Biochemist: The target is a bacterial transposase of the IS200 family, possibly just one domain of it, and the binder is a nanobody.

Target sequence: MDNASIAHTRWNCTYHIVFIPKYRRKIMYGETKKDIVEILKKLCEMKQITLIEGKVCKDHVHMYIAIPPKLCVSECMAYLKGKSALMLFDRHPEYRSRWGERHFWARGYYVATVGNVNEDTIIEYIRQQEESDKLEDGRK

Starting nanobody: DVQLQASGGGSVQAGGSLRLSCVASQNISDFLLVGWYRQVPGSQRERVALIFGFITEYAGSVEGRFTISRDNAKNSIYLQMNNLKPEDSAVYYCRAAGSRSYWGQGTQVTVSS

The predicted pose of the binder on its target:
Amino acid sequence: MDNASIAHTRWNCTYHIVFIPKYRRKIMYGETKKDIVEILKKLCEMKQITLIEGKVCKDHVHMYIAIPPKLCVSECMAYLKGKSALMLFDRHPEYRSRWGERHFWARGYYVATVGNVNEDTIIEYIRQQEESDKLEDGRK
Amino acid sequence: DVQLQASGGGSVQAGGSLRLSCVASQNISDFLLVGWYRQVPGSQRERVALIFGFITEYAGSVEGRFTISRDNAKNSIYLQMNNLKPEDSAVYYCRAAGSRSYWGQGTQVTVSS
């Protein structure tokens, strides 16, 4: 898709997104939190994703972002989660051996447009994702 | 467990103001969301105001009159209620939530005409 096509499209596609570490680990503090914030900001800049606001809590990330129309939410999230995990493991190789995982983030994410927040749905997403992670381990 | 203690309710004439407070036993900055809800007897509990990350949302019936805020240093959630109407009379509950929801005990607001 070329830039001329995108340049003729007026867009204001903003989303509130929540995603969590695998097992909802409460690990995003101190140096780790600082690194995650820096990495996510850089990744957004590289893909022309406008980071309007962001907050990294110990067990979840809130992002309020504007995504260009050429990039759907699922592609944006695969990029942000995938690349940030790789960059974080490069900075902290001990995380691979400590947790034995190549994936820092749980699968999935919650997304809402502004004004359409459903708090019970968000709470259920977090609970279901934690259950899904436990079920995955139990099969191993 | 997180305990939430709500206060600040009372009786007020229409057009008046009240400020509700809710103090948490743990750091509220770690919660995914905080909010205020209200319930009249025989009805479902309804959302009044919500803070979710950087988003603040209000019920249409209170927008422009009510303001939710929080003070992380005091572990407190507030609801400033201005230009109160009789239909705002209810028990008001604060909420803090992540993977679990925690509710305050409620504080009664009564607005007389």

Where is the site?

Structural biologist: It spans target strands carrying His16, Lys55, His60 and His62, a helical stretch from Glu119 to Glu130, and nearby loops. Numbering is sequential along each chain, not by an antibody scheme. All the structures and binding effects we discuss are predicted, not measured.

Biochemist: The first mutant combines Asp30Glu, Gly53Ala, Phe54Trp and Ser99Pro. Binder Asp30 and Gly53 only graze the target, Phe54 rests on target Glu53, Gly54 and Lys55, and Ser99 hydrogen-bonds to target Arg24. Does the set hurt or help binding?

Structural biologist: Neither, by prediction, so the start remains the parent sequence. The tryptophan reaches target His62, Met63 and Tyr64, while the proline loses the hydrogen bond. Gains and losses may cancel, but the effects cannot be separated.

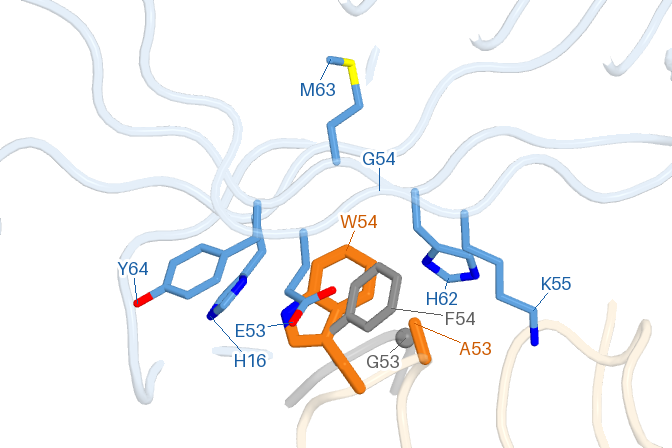
Phe54Trp and Gly53Ala near target Glu53, His62 and Tyr64, with old side chains gray, new ones orange and target residues blue. Each close-up shows one of several predicted models, with close polar atoms joined by dashes; the text counts only contacts that most of the models share.

Biochemist: Binder Gly53, in CDR2, just brushes target His62. What affinity change is expected for Gly53Asp?

Structural biologist: A predicted increase, and this becomes the parent sequence. The aspartate forms a salt bridge with target Lys55 and hydrogen bonds with His60 and His62. A carboxylate suits these donors, which probably outweighs losses such as binder Ser29's backbone hydrogen bond to that lysine.

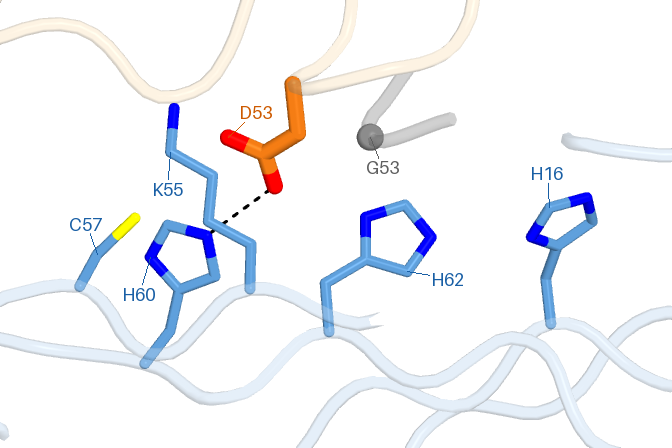
Gly53Asp with target Lys55, His60 and His62.

Biochemist: Binder Phe54 now lies against target Glu53, Gly54, Lys55, His62 and Tyr64. Might Phe54Gln bind more poorly?

Structural biologist: Yes, far poorer binding is expected. No reliable bound arrangement emerges, so I cannot describe new contacts. A flexible amide is probably a poor replacement for the ring's broad, nonpolar face.

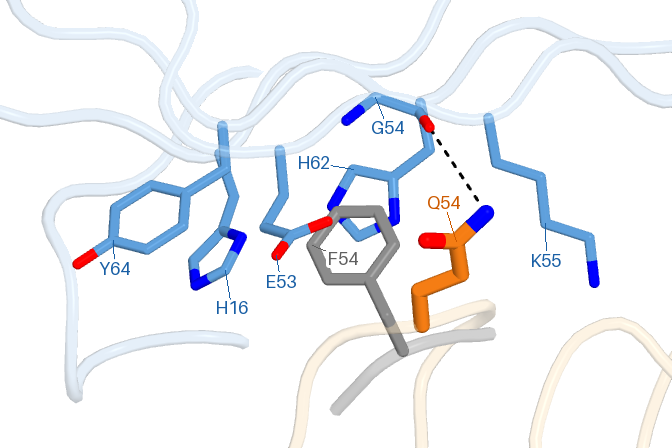
Phe54Gln with target Glu53, Lys55, His62 and Tyr64.

Biochemist: Next door, binder Ile55 touches target His16 and His62. Is binding stronger or weaker with Ile55His?

Structural biologist: Stronger in the model, and the substitution is kept. The histidine retains only target His16, while binder Phe52 gains contact with that residue and binder Ser99 settles against target Arg24. An imidazole may suit this polar neighborhood, though the contacts offer no clear explanation.

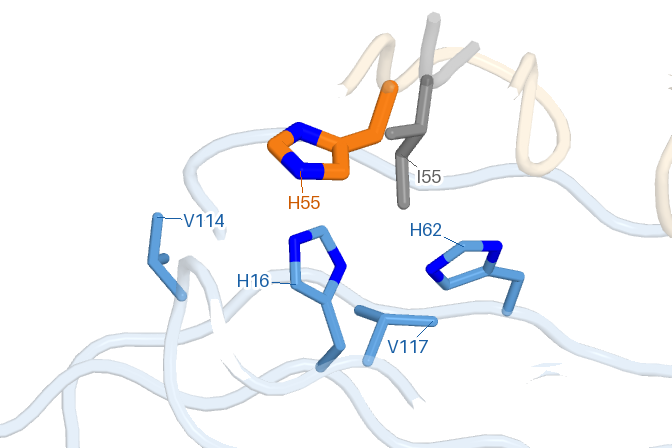
Ile55His with target His16, His62 and Val117.

Biochemist: Phe54Tyr adds a hydroxyl to the ring lying on the target strands. Is it a gain-of-affinity substitution?

Structural biologist: No, it reduces predicted affinity. The tyrosine keeps the packing and adds hydrogen bonds to target His16, His62 and the backbone of Tyr64. Perhaps those do not repay the cost of stripping water from the hydroxyl.

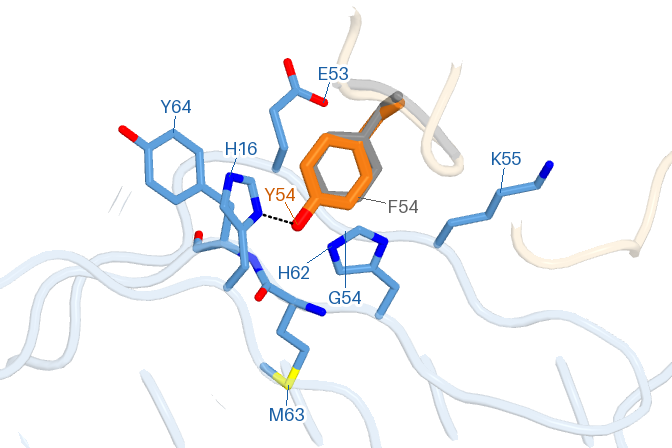
Phe54Tyr with target His16, His62 and Tyr64.

Biochemist: Binder Ser101, in CDR3, hardly reaches target Ile123. Could you tell me whether Ser101Asp makes a weaker binder?

Structural biologist: Yes, a much weaker one is predicted. The new carboxylate sits near target Asp120, so repulsion is the likely cause, even from this peripheral position.

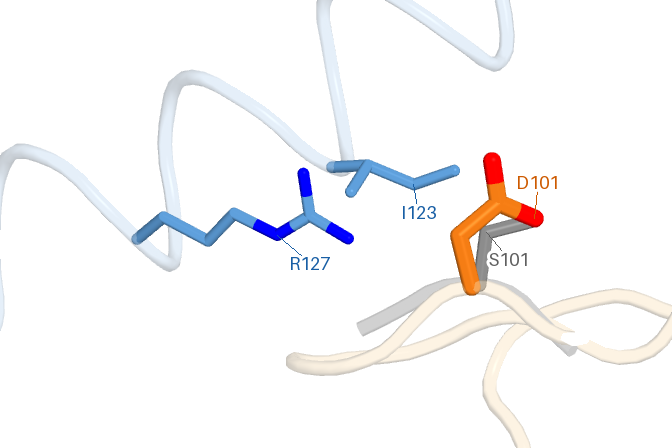
Ser101Asp with target Ile123 and Arg127.

Biochemist: Phe54Trp, now alone, enlarges the ring beside target His62 and Tyr64. Does that hurt or help?

Structural biologist: It hurts modelled binding. The tryptophan keeps the same partners and adds target Met63, but binder Tyr37 loses its packing against target Glu119. The extra bulk may shift how the nanobody sits.

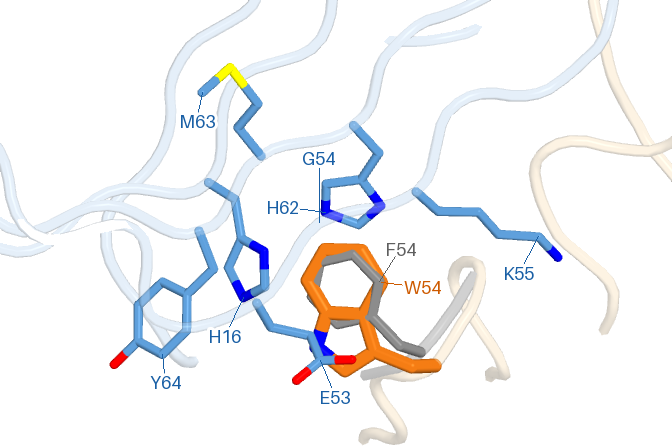
Phe54Trp with target His62, Met63 and Tyr64.

Biochemist: Binder Leu32, in CDR1, nestles against target Val18, His60 and Ile122. How should Leu32Met change affinity?

Structural biologist: No change to speak of is predicted, so the parent sequence stays. Methionine keeps those contacts and reaches target Ile126, apparently doing much the same hydrophobic job.

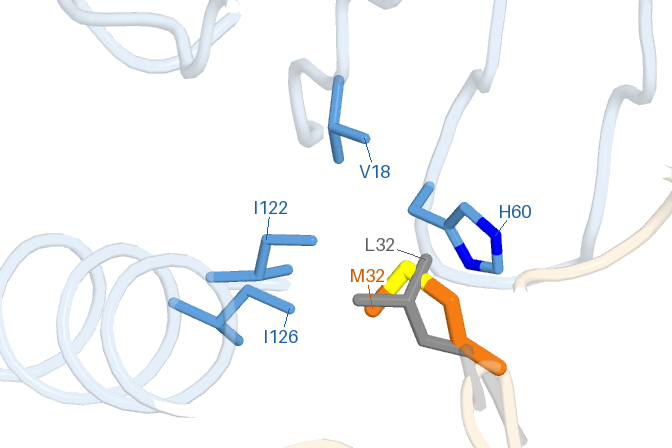
Leu32Met with target Val18, His60, Ile122 and Ile126.

Biochemist: Binder Leu33 leans on Glu119 and Ile123 of the target helix. Would you expect poorer binding from Leu33His?

Structural biologist: Yes, I would expect far poorer binding. The prediction gives no trustworthy placement for this mutant. Possibly a polar ring cannot cover the helix as leucine does.

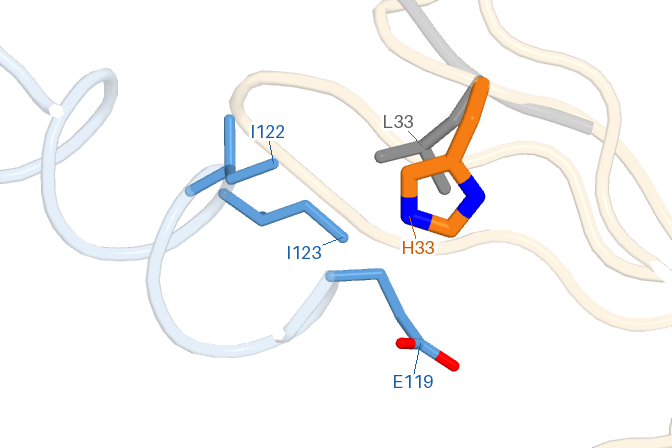
Leu33His laid onto the parent sequence's pose, with target Glu119, Ile122 and Ile123.

Biochemist: Ser99Gly removes the side chain that touches and hydrogen-bonds to target Arg24. Stronger or weaker?

Structural biologist: Neither; computed binding is about equal, and serine stays. Glycine only skims the target, suggesting that this hydrogen bond is worth little overall.

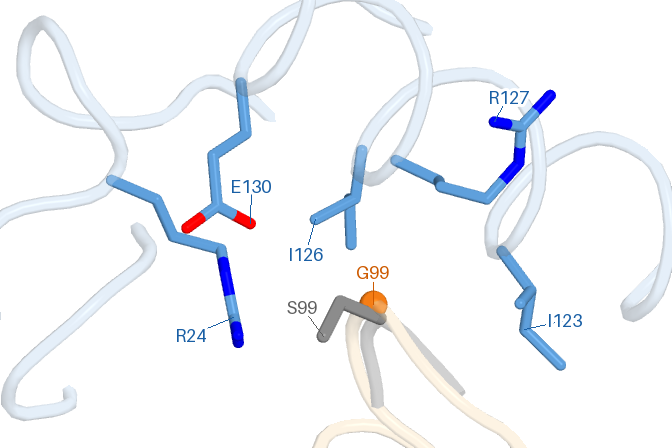
Ser99Gly with target Arg24, Ile126 and Arg127.

Biochemist: Leu32His replaces the leucine against target Val18, His60 and Ile122. Does it gain affinity?

Structural biologist: No, predicted affinity falls sharply. The histidine contacts target Cys57 and His60 but leaves Val18 and Ile122. Since methionine keeps both and is tolerated, lost hydrophobic packing is the likely reason.

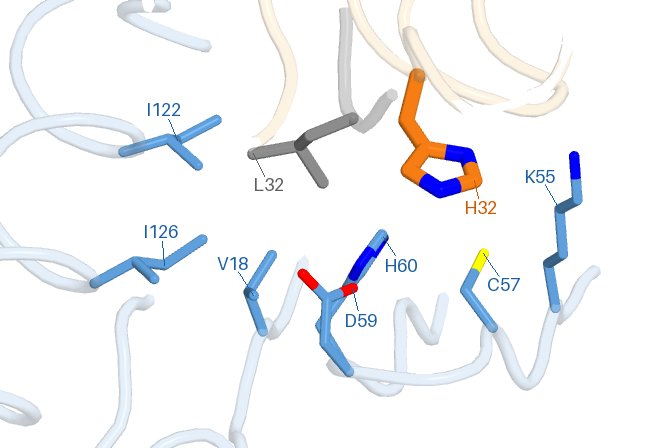
Leu32His with target Val18, Cys57, His60 and Ile122.

Biochemist: I wonder whether Leu33Tyr, at the contact with target Glu119 and Ile123, weakens the binder.

Structural biologist: Yes, greatly, according to the prediction. The tyrosine touches only target Glu119, and binder Tyr37 no longer packs against that glutamate. As with histidine, a ring may fit badly here.

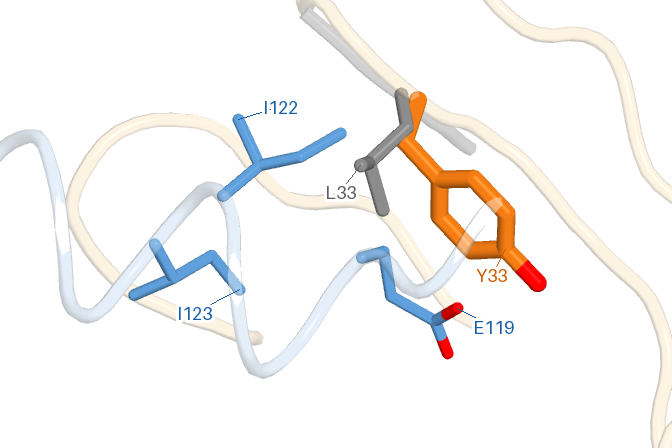
Leu33Tyr with target Glu119, Ile122 and Ile123.

Biochemist: Leu32Asp puts a carboxylate where leucine meets target Val18, His60 and Ile122. Does it hurt or help?

Structural biologist: It hurts predicted binding severely, leaving no dependable model of the complex. Burying a charge against valine and isoleucine is presumably too costly.

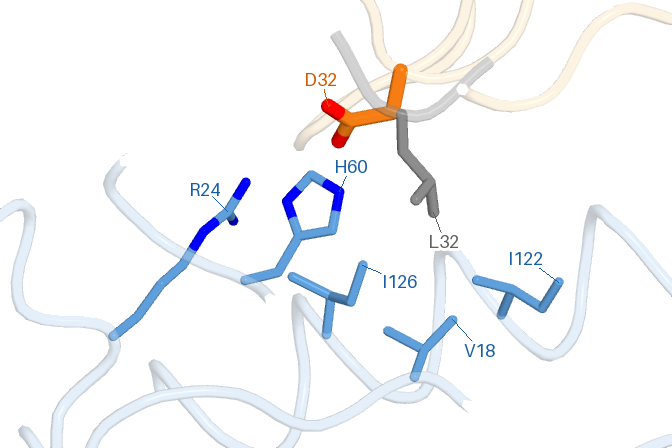
Leu32Asp with target Val18, His60 and Ile122.

Biochemist: Phe54Leu puts an aliphatic side chain in place of the ring spanning target Glu53, Gly54, Lys55, His62 and Tyr64. What is the expected affinity change?

Structural biologist: A decrease is expected. Leucine keeps the first three but loses target His62 and Tyr64, so hydrophobicity without the ring's reach seems insufficient.

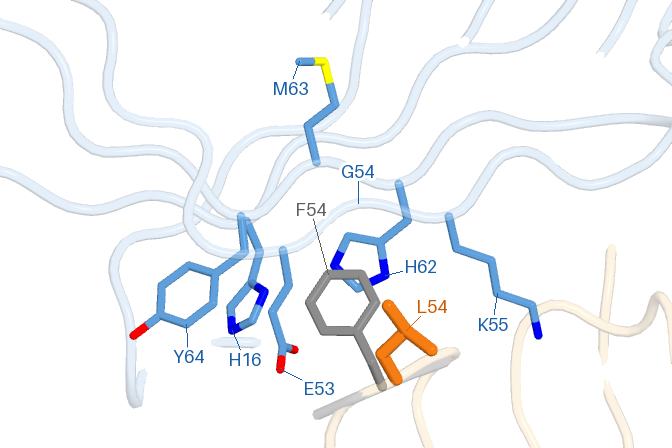
Phe54Leu with target Glu53, Lys55, His62 and Tyr64.

Biochemist: Binder Gly98, in CDR3, has only glancing contact with target Ile123 and Ile126. Might Gly98Asn bind more poorly?

Structural biologist: No, it is predicted to bind better, and it becomes the parent sequence. The asparagine itself makes little contact, but binder Leu32 and Ser99 now meet target Ile126, and the serine also meets target Arg127. The benefit may come indirectly, through loop shape.

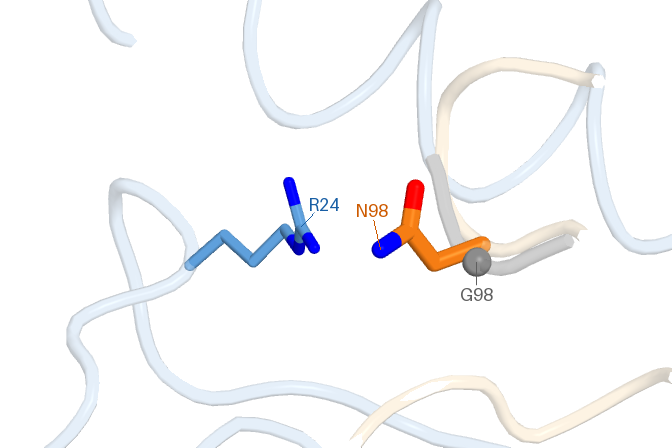
Gly98Asn with target Arg24.

Biochemist: Binder Leu33 now touches target Glu119, Ile122 and Ile123. Which word fits Leu33Ile, stronger or weaker?

Structural biologist: Neither; predicted binding is about equal, and leucine stays. Isoleucine keeps only target Glu119, just as tyrosine does, so lost contacts alone cannot explain the tyrosine result. Compact aliphatic character may matter more.

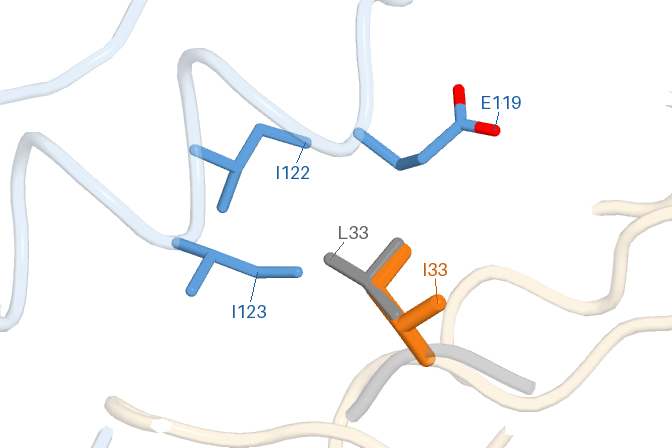
Leu33Ile with target Glu119, Ile122 and Ile123.

Biochemist: Take Phe52Leu, Glu57Gln, Ala97Gly and Asn98Thr together. Binder Phe52 contacts target His16, Val18, His62, Val117 and Ile122. Binder Glu57 touches target Val117 and hydrogen-bonds to the backbone of target Gly115. In CDR3, Ala97 rests on target Ile123, while Asn98 makes only light contact. Is this a gain-of-affinity combination?

Structural biologist: Yes, computed affinity improves, and all four enter the parent sequence. The leucine contacts target Glu119, the glutamine hydrogen-bonds to the backbone of target Val117, the threonine meets target Ile126, and the glycine has no consistent partner. Binder Ser29 also regains its hydrogen bond to target Lys55. The interface may be resettling, but no single substitution can take the credit.

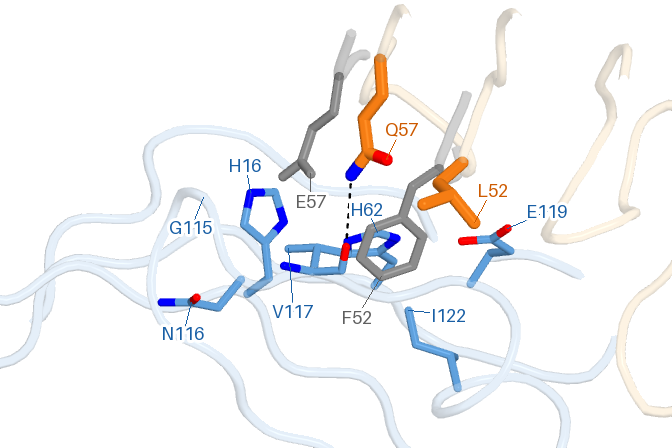
Phe52Leu and Glu57Gln with target His16, Gly115, Val117 and Glu119.

Biochemist: In this background, binder Phe54 touches target His16 as well as its earlier partners. Could you tell me whether Phe54Leu makes a weaker binder here?

Structural biologist: Yes, it is again predicted to be weaker. Leucine holds target His62 this time but loses His16 and Tyr64, and binder Ser29's hydrogen bond disappears. Insufficient reach remains a plausible reason.

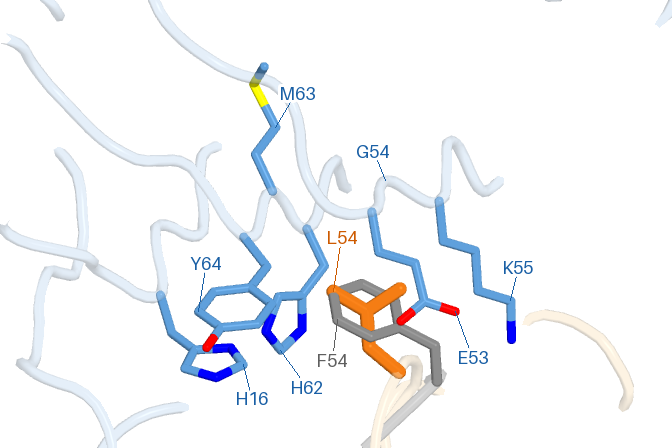
Phe54Leu with target His16, Lys55, His62 and Tyr64.

Biochemist: Which design is best overall?

Structural biologist: The one carrying Phe52Leu, Gly53Asp, Ile55His, Glu57Gln, Ala97Gly and Gly98Thr relative to the start. It is predicted to bind far better than the starting nanobody, and its interface is modelled with confidence.

Its sequence: DVQLQASGGGSVQAGGSLRLSCVASQNISDFLLVGWYRQVPGSQRERVALILDFHTQYAGSVEGRFTISRDNAKNSIYLQMNNLKPEDSAVYYCRAGTSRSYWGQGTQVTVSS

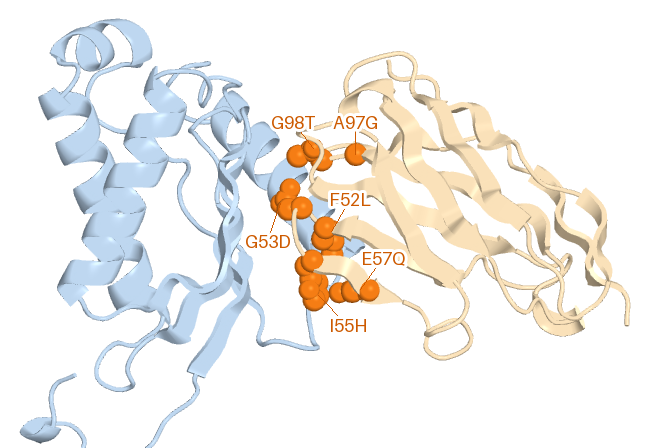
The whole final complex, with the target pale blue, the binder pale orange and side chains that differ from the start as orange spheres.

Biochemist: So what does this target want from a binder?

Structural biologist: Against the target strands, the predictions favor a CDR2 with Asp53 to engage target Lys55, His60 and His62, followed by Phe54 and His55. Phenylalanine does better than leucine, tyrosine or tryptophan and far better than glutamine, even though the larger rings add contacts.

Toward the target helix, they favor medium-sized, nonaromatic hydrophobic side chains in CDR1: leucine or methionine at 32, and leucine or isoleucine at 33. Binder Tyr37, Arg47 and Arg95 complement the target's acidic Glu119 and Asp120, although no mutant tests them. Binder Leu52, Gln57, Gly97 and Thr98 are supported only as a group, and position 99 appears tolerant.

The predictions argue against histidine or aspartate at binder position 32, histidine or tyrosine at 33, and a negative charge at 101, close to target Asp120.